Engineer: The target is a DUF4242 domain-containing protein from the PVC group, possibly just one domain of it. The site spans helices, loops and a strand, and the binder is a nanobody.

Target: MKAMAKFMCTHTLPAGKFSADQLRQFAQAAQQDPAVKGYRSFANLAEGKAVCVMEAANKDAVAAWFQKMGMPFDSITKVELEGERGTIQTA

Starting binder: EVQLLESGGGEVQPGGSLRLSCAASGFTFSYHIMHWYRQAPGKQREWVSTILANGLAFYAESVKGRFTISRDNAKNTLYLQMSSLRAEDTAVYYCARFGFGKRLTIVWGQGTLVTVKP

In silico complex, binder last:
């Protein structure tokens, strides 16, 4: 089995142009890819900002997937720690 | 200069079909997400369909099963095959380029009118 890591990906969108339904369908596409899986996403469509946490073997797999889909990213950063409701754990 | 030019609009009977085309120039078409939008008289422009650079297609619920978006990257052309047309599909149809990225400008075509006779 390949070891998977989490990668935090930031994106700028044109403010107010994408709908929630479009983003839902983008997210579904990621779930069907052999190299990447969506883990969790945060978005504000009116402000044109999205943060997606993707699972993949490495950073290059995430970058290649975004390039193939035509979805440029602002940054891709390996997630070392994640926190939820005051609890911090190794990712 | 980036340009998008729609064609293929016209009048049809309910239940009829049309194929819209959008000729793209001035950018590397194959790298980009492309969209169809439409605007009926007196209404806001609404999303119809989106196609990703790899050919994956998304549809608004109102057109799912009736419309098919496609692209020919060798010809720099976006298509919308419309079938089972209804009166509520009457609108000016626009192709658009916009996607992710700080520097990607939004580009709209001039539009092509589709009229479904009552």

Analyst: All structures and binding effects here are predicted, not measured. Numbering is sequential along each chain. Initially, the binder's CDR2 loop meets the helices around target Phe26 and Met69, while CDR3 covers target Pro14, Phe18 and Pro72.

Engineer: What comes of changing the binder's leucine 56 to arginine, tyrosine 59 to glutamine and leucine 104 to glycine?

Analyst: This variant is predicted to be very harmful. Binder Tyr59 had a backbone hydrogen bond to target Gln25, while both leucines contributed little contact. No reliable pose remains.

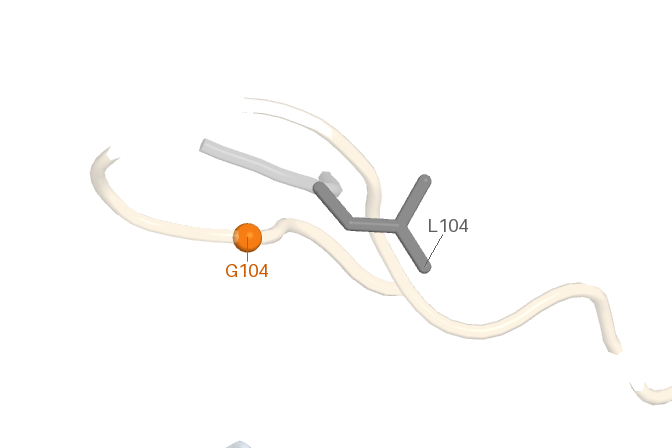
Leucine 104 to glycine, with no target residue near enough to draw; close-ups show old side chains gray, new ones orange and target residues blue. Here and below, any dashes link polar atoms that lie close in one sampled model; the text counts only contacts that most of the models share.

Engineer: And alanine 53 to phenylalanine, phenylalanine 98 to leucine and phenylalanine 100 to histidine?

Analyst: These are also predicted to be very harmful, leaving the binder's placement uncertain. Both CDR3 phenylalanines lay against target Phe18, so lost hydrophobic coverage may contribute.

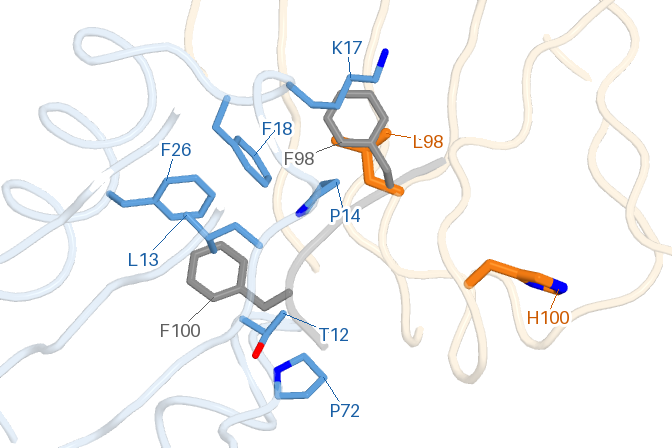
Phenylalanine 100 to histidine and phenylalanine 98 to leucine, near target Pro14, Phe18 and Pro72.

Engineer: Isoleucine 33 to valine, phenylalanine 100 to leucine and leucine 104 to glycine?

Analyst: Predicted to be helpful, this becomes the best design so far and the base for further replacements. Leu100 loses the ring's extensive packing, but the pose shifts: binder Tyr37 gains packing against target Lys17, and binder Phe58 against target Met69. That may compensate.

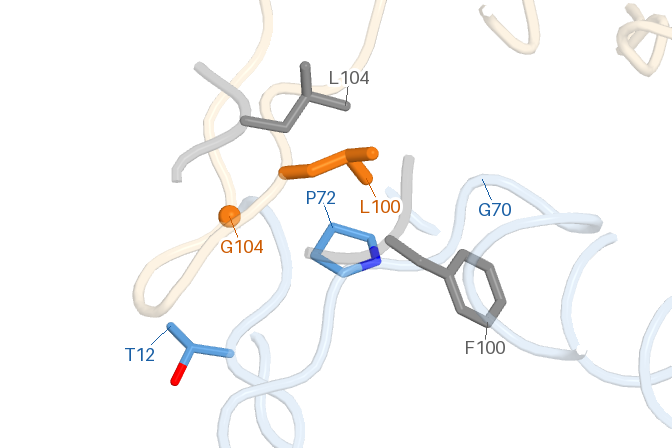
Phenylalanine 100 to leucine and leucine 104 to glycine, near target Thr12, Gly70 and Pro72.

Engineer: Histidine 35 to glutamine, leucine 52 to tyrosine and isoleucine 106 to methionine?

Analyst: Together they are predicted to be severely harmful. Leu52 rested on target Met69, and Ile106 on target Pro14 and Lys17; now no dependable arrangement emerges.

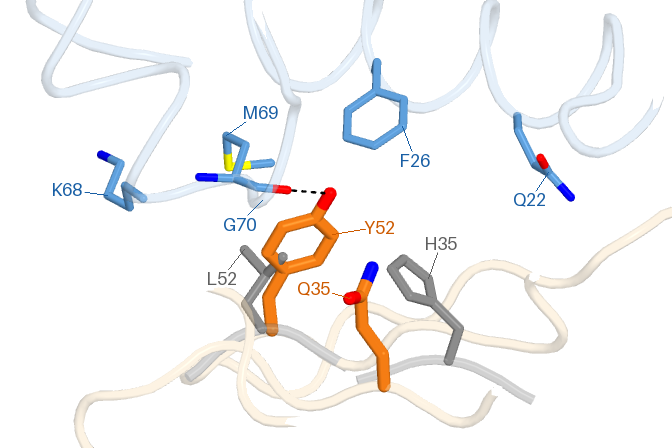
Leucine 52 to tyrosine and histidine 35 to glutamine, near target Gln22 and Met69.

Engineer: How about leucine 52 to valine, phenylalanine 98 to serine and glycine 101 to isoleucine?

Analyst: Very harmful, by prediction, with no trustworthy pose. Small, polar serine probably cannot replace a ring lying against target Phe18 and Pro72.

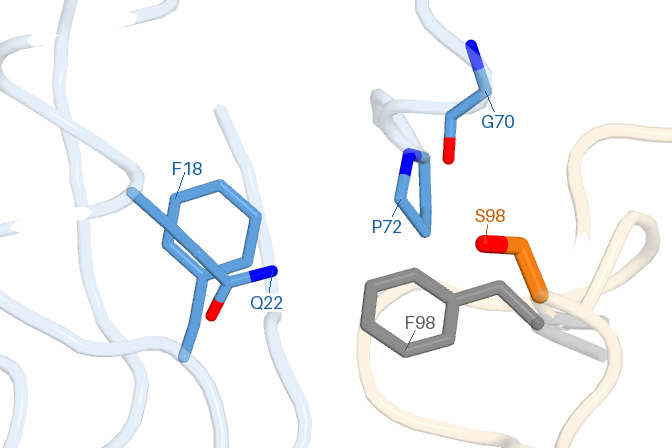
Phenylalanine 98 to serine, near target Phe18 and Pro72.

Engineer: Phenylalanine 58 to valine, glycine 99 to phenylalanine and glycine 101 to leucine?

Analyst: This set is predicted to be strongly harmful, and docking becomes uncertain. In CDR2, Phe58 spanned target Phe26, Ala29 and Met69, a patch valine may be too short to cover.

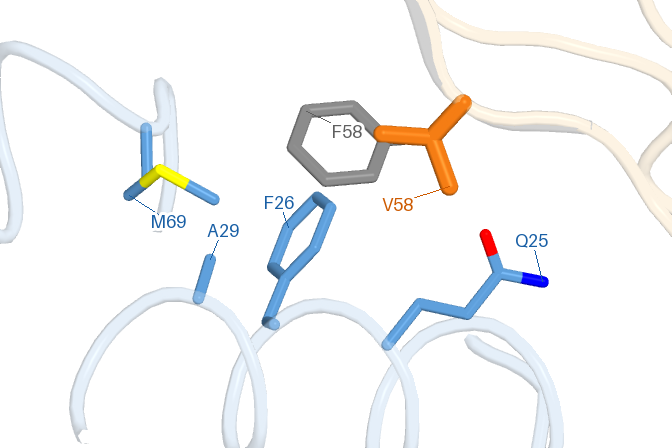
Phenylalanine 58 to valine, near target Phe26, Ala29 and Met69.

Engineer: Tyrosine 31 to aspartate, lysine 102 to arginine and isoleucine 106 to threonine?

Analyst: The predicted effect is harmful. The first two positions lack steady contacts before and after. Smaller, more polar Thr106 loses the packing against target Pro14 and Lys17, the likeliest cause.

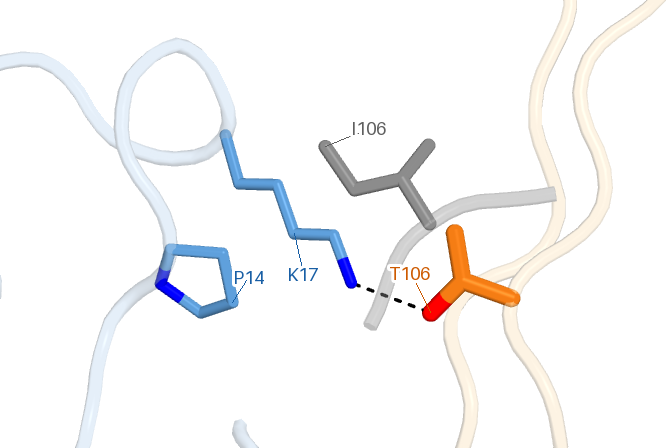
Isoleucine 106 to threonine, near target Pro14 and Lys17.

Engineer: What about valine 33 to isoleucine, tyrosine 59 to arginine and glycine 101 to leucine?

Analyst: They are predicted to be very harmful, with no clear pose. Val33 met target Gly70, and Tyr59 bonded to target Gln25 through its backbone; neither contact explains so large a loss.

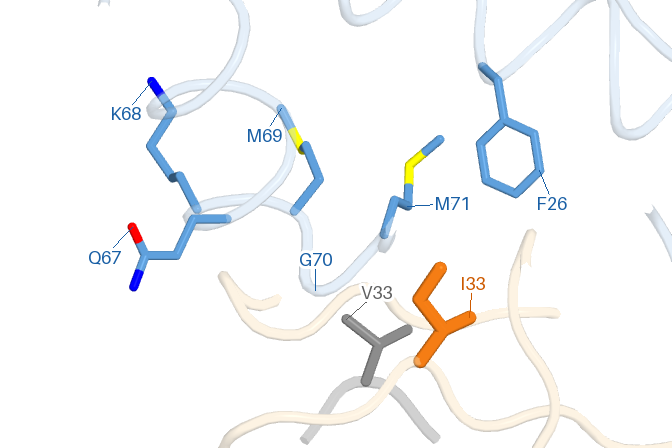
Valine 33 to isoleucine, near target Met69 and Gly70.

Engineer: Alanine 57 to proline, arginine 103 to glycine, glycine 104 to leucine and threonine 105 to arginine?

Analyst: The variant is predicted to be harmful, although Gly103 gains a backbone hydrogen bond with target Phe73 and Leu104 nestles against target Leu13 and Pro14. Binder Glu61 nears target Asp21, so repulsion may offset those gains.

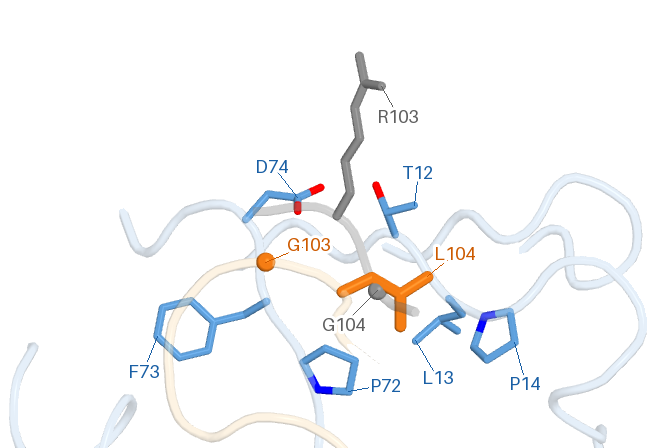
Glycine 104 to leucine and arginine 103 to glycine, near target Leu13, Pro14 and Phe73.

Engineer: Phenylalanine 98 to tyrosine, leucine 100 to tyrosine, lysine 102 to serine and glycine 104 to serine?

Analyst: That combination is predicted to be very harmful. Yet Tyr98 still meets target Phe18 and Pro72, and Ser104 adds a hydrogen bond to target Leu13. The contacts leave this unexplained.

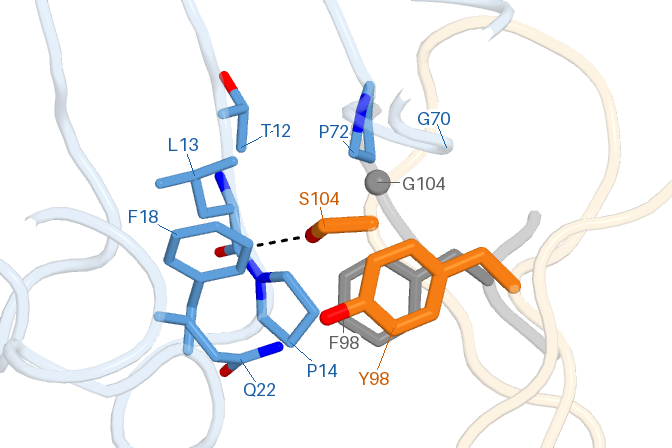
Phenylalanine 98 to tyrosine and glycine 104 to serine, near target Leu13, Phe18 and Pro72.

Engineer: And threonine 50 to leucine, phenylalanine 58 to threonine and threonine 105 to methionine?

Analyst: Severely harmful, the predictions say, with no settled placement. Both original threonines only grazed the target, so I suspect the loss of Phe58's ring from target Phe26 and Met69.

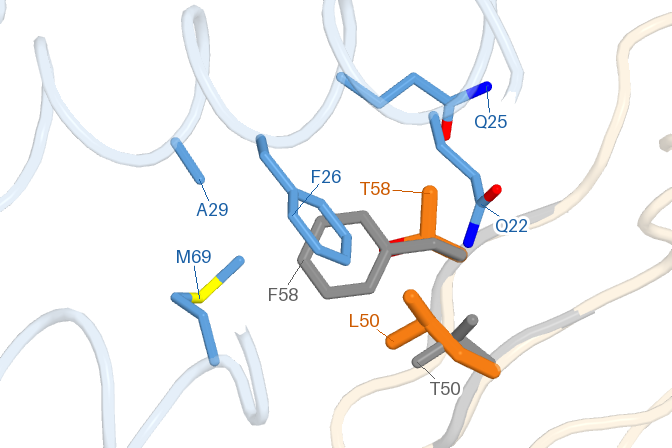
Phenylalanine 58 to threonine and threonine 50 to leucine, near target Phe26 and Met69.

Engineer: Threonine 50 to glycine, phenylalanine 98 to tryptophan and leucine 100 to isoleucine?

Analyst: These replacements are predicted to be harmful. The larger Trp98 additionally reaches target Pro14 and Lys17, while Gly50 loses light contact with target Gln22 and Phe26. No cause stands out.

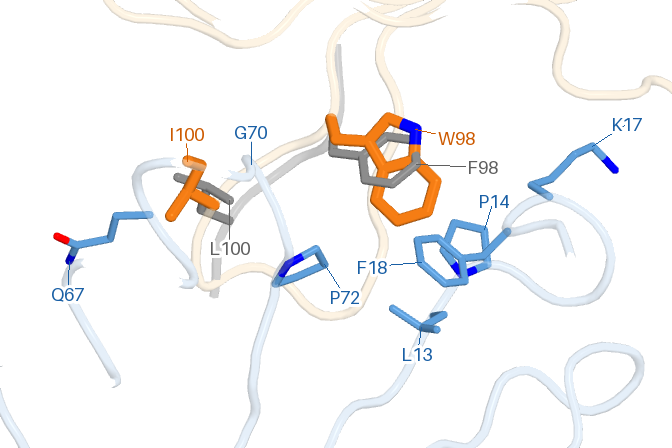
Phenylalanine 98 to tryptophan and leucine 100 to isoleucine, near target Pro14, Phe18 and Gln67.

Engineer: Valine 33 to tryptophan, histidine 35 to leucine and isoleucine 106 to valine?

Analyst: The result is predicted to be very harmful, without a credible pose. Tryptophan may crowd CDR1 against target Gly70, and Val106 may fall short of target Pro14.

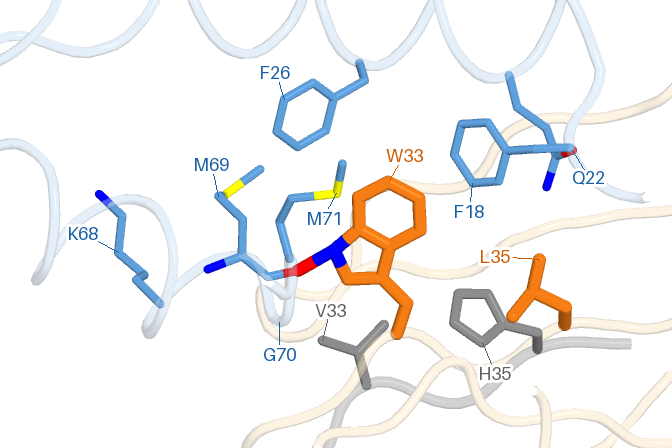
Valine 33 to tryptophan and histidine 35 to leucine, near target Gln22 and Gly70.

Engineer: What about asparagine 54 to glutamate, leucine 56 to arginine and arginine 103 to glycine?

Analyst: This is predicted to be helpful and becomes the best design so far. Two CDR2 positions without steady contacts now engage: Arg56 hydrogen-bonds to target Gln32, and Glu54 brushes the oppositely charged target Lys68. Either could contribute, as could Gly103.

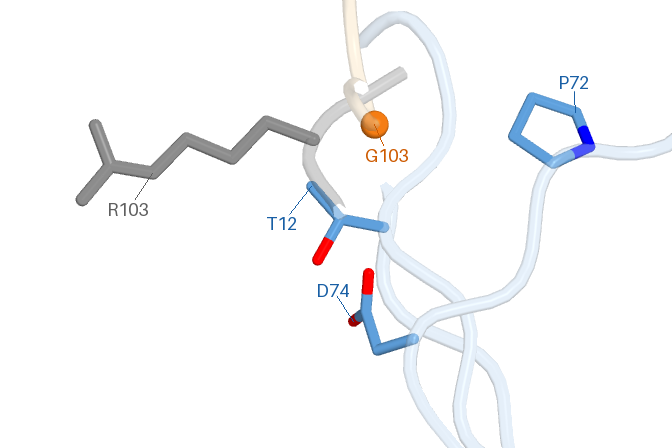
Arginine 103 to glycine, near target Thr12, Pro72 and Asp74.

Engineer: Arginine 56 to leucine, phenylalanine 58 to isoleucine, tyrosine 59 to aspartate and glycine 103 to serine?

Analyst: They are predicted to be strongly harmful, leaving the pose unresolved. Leucine cannot make arginine's hydrogen bond to target Gln32, and isoleucine may fit target Phe26 less well than a ring.

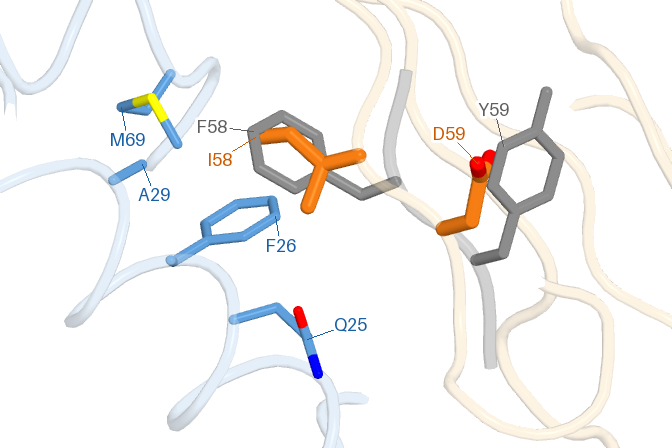
Phenylalanine 58 to isoleucine and tyrosine 59 to aspartate, near target Gln25 and Phe26.

Engineer: Arginine 56 to asparagine, phenylalanine 58 to serine and phenylalanine 98 to tyrosine?

Analyst: Again the predicted effect is very harmful, with no reliable docking. Both phenylalanines faced hydrophobic patches, around target Phe26 and Phe18, which hydroxyl groups may suit poorly.

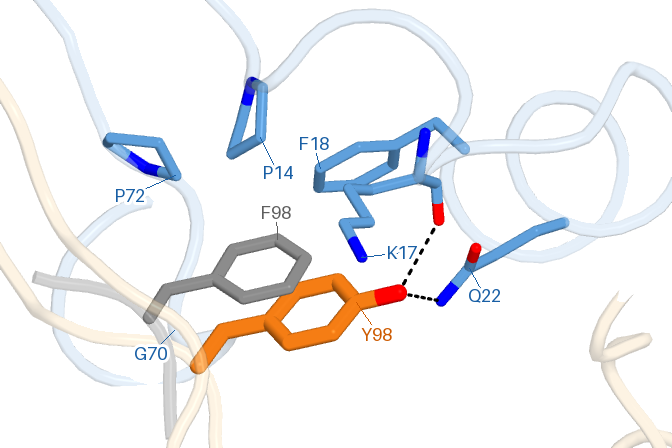
Phenylalanine 98 to tyrosine, near target Pro14, Phe18 and Pro72.

Engineer: Phenylalanine 98 to proline, glycine 99 to aspartate, glycine 104 to proline and isoleucine 106 to valine?

Analyst: This variant is predicted to be severely harmful and cannot be placed reliably. Gly104 shared a backbone hydrogen bond with target Thr12. Rigid prolines, lacking an amide hydrogen, may distort CDR3, which also loses Phe98's ring.

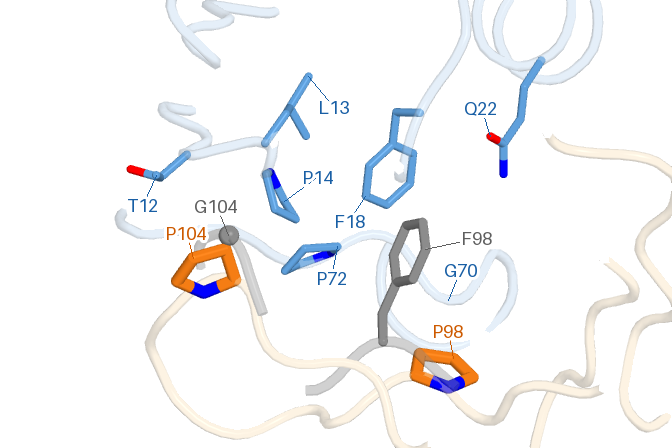
Phenylalanine 98 to proline and glycine 104 to proline, near target Thr12 and Phe18.

Engineer: Arginine 56 to leucine, leucine 100 to tryptophan and glycine 104 to serine?

Analyst: Those are predicted to be harmful. Trp100 and Ser104 add packing, but the hydrogen bonds to target Gln32 and Thr12 disappear, perhaps outweighing it.

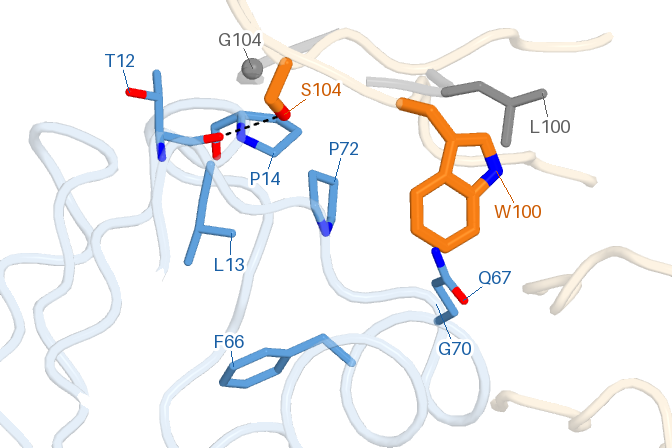
Glycine 104 to serine and leucine 100 to tryptophan, near target Thr12, Gln67 and Gly70.

Engineer: Glycine 99 to aspartate, leucine 100 to methionine, glycine 101 to aspartate and threonine 105 to arginine?

Analyst: These are predicted to be helpful and are kept. Leu100 had no steady contact, whereas flexible, hydrophobic Met100 lies along target Gly70, Met71 and Pro72. That plausibly explains the gain, though no variant isolates it.

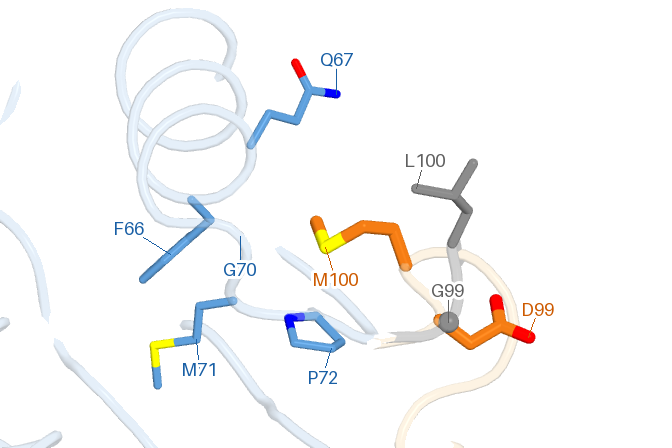
Leucine 100 to methionine and glycine 99 to aspartate, near target Gly70, Met71 and Pro72.

Engineer: Which design is best overall?

Analyst: That last variant, which is predicted to be far better than the start and has a confidently modelled interface.

Its sequence: EVQLLESGGGEVQPGGSLRLSCAASGFTFSYHVMHWYRQAPGKQREWVSTILAEGRAFYAESVKGRFTISRDNAKNTLYLQMSSLRAEDTAVYYCARFDMDKGGRIVWGQGTLVTVKP

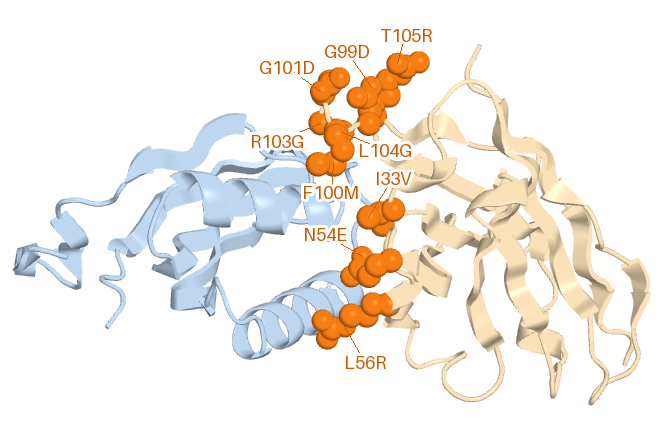
The final complex, with the target pale blue, the binder pale orange and side chains differing from the start as orange spheres.

Engineer: What does this target want from a binder?

Analyst: Replacements came in groups, so lessons about single positions are inferences. The predictions favor two binder rings: Phe58 against target Phe26, Ala29 and Met69, and Phe98 against target Pro14, Phe18 and Pro72. Every variant replacing either fares worse, even with another aromatic at 98.

Around them, they favor nonaromatic hydrophobic side chains: binder Val33 and Leu52 at target Met69, binder Met100 along target Gly70 to Pro72, and binder Ile106 at target Pro14 and Lys17. Hydrogen bonds involving backbone link binder Tyr37, Tyr59, Glu61 and Gly104 to target Lys17, Gln25, Asp21 and Thr12, respectively.

In the binder, the predictions argue against shrinking Ile106, replacing Tyr59, or enlarging Val33 or Gly104. Extra contact alone does not ensure better predicted binding.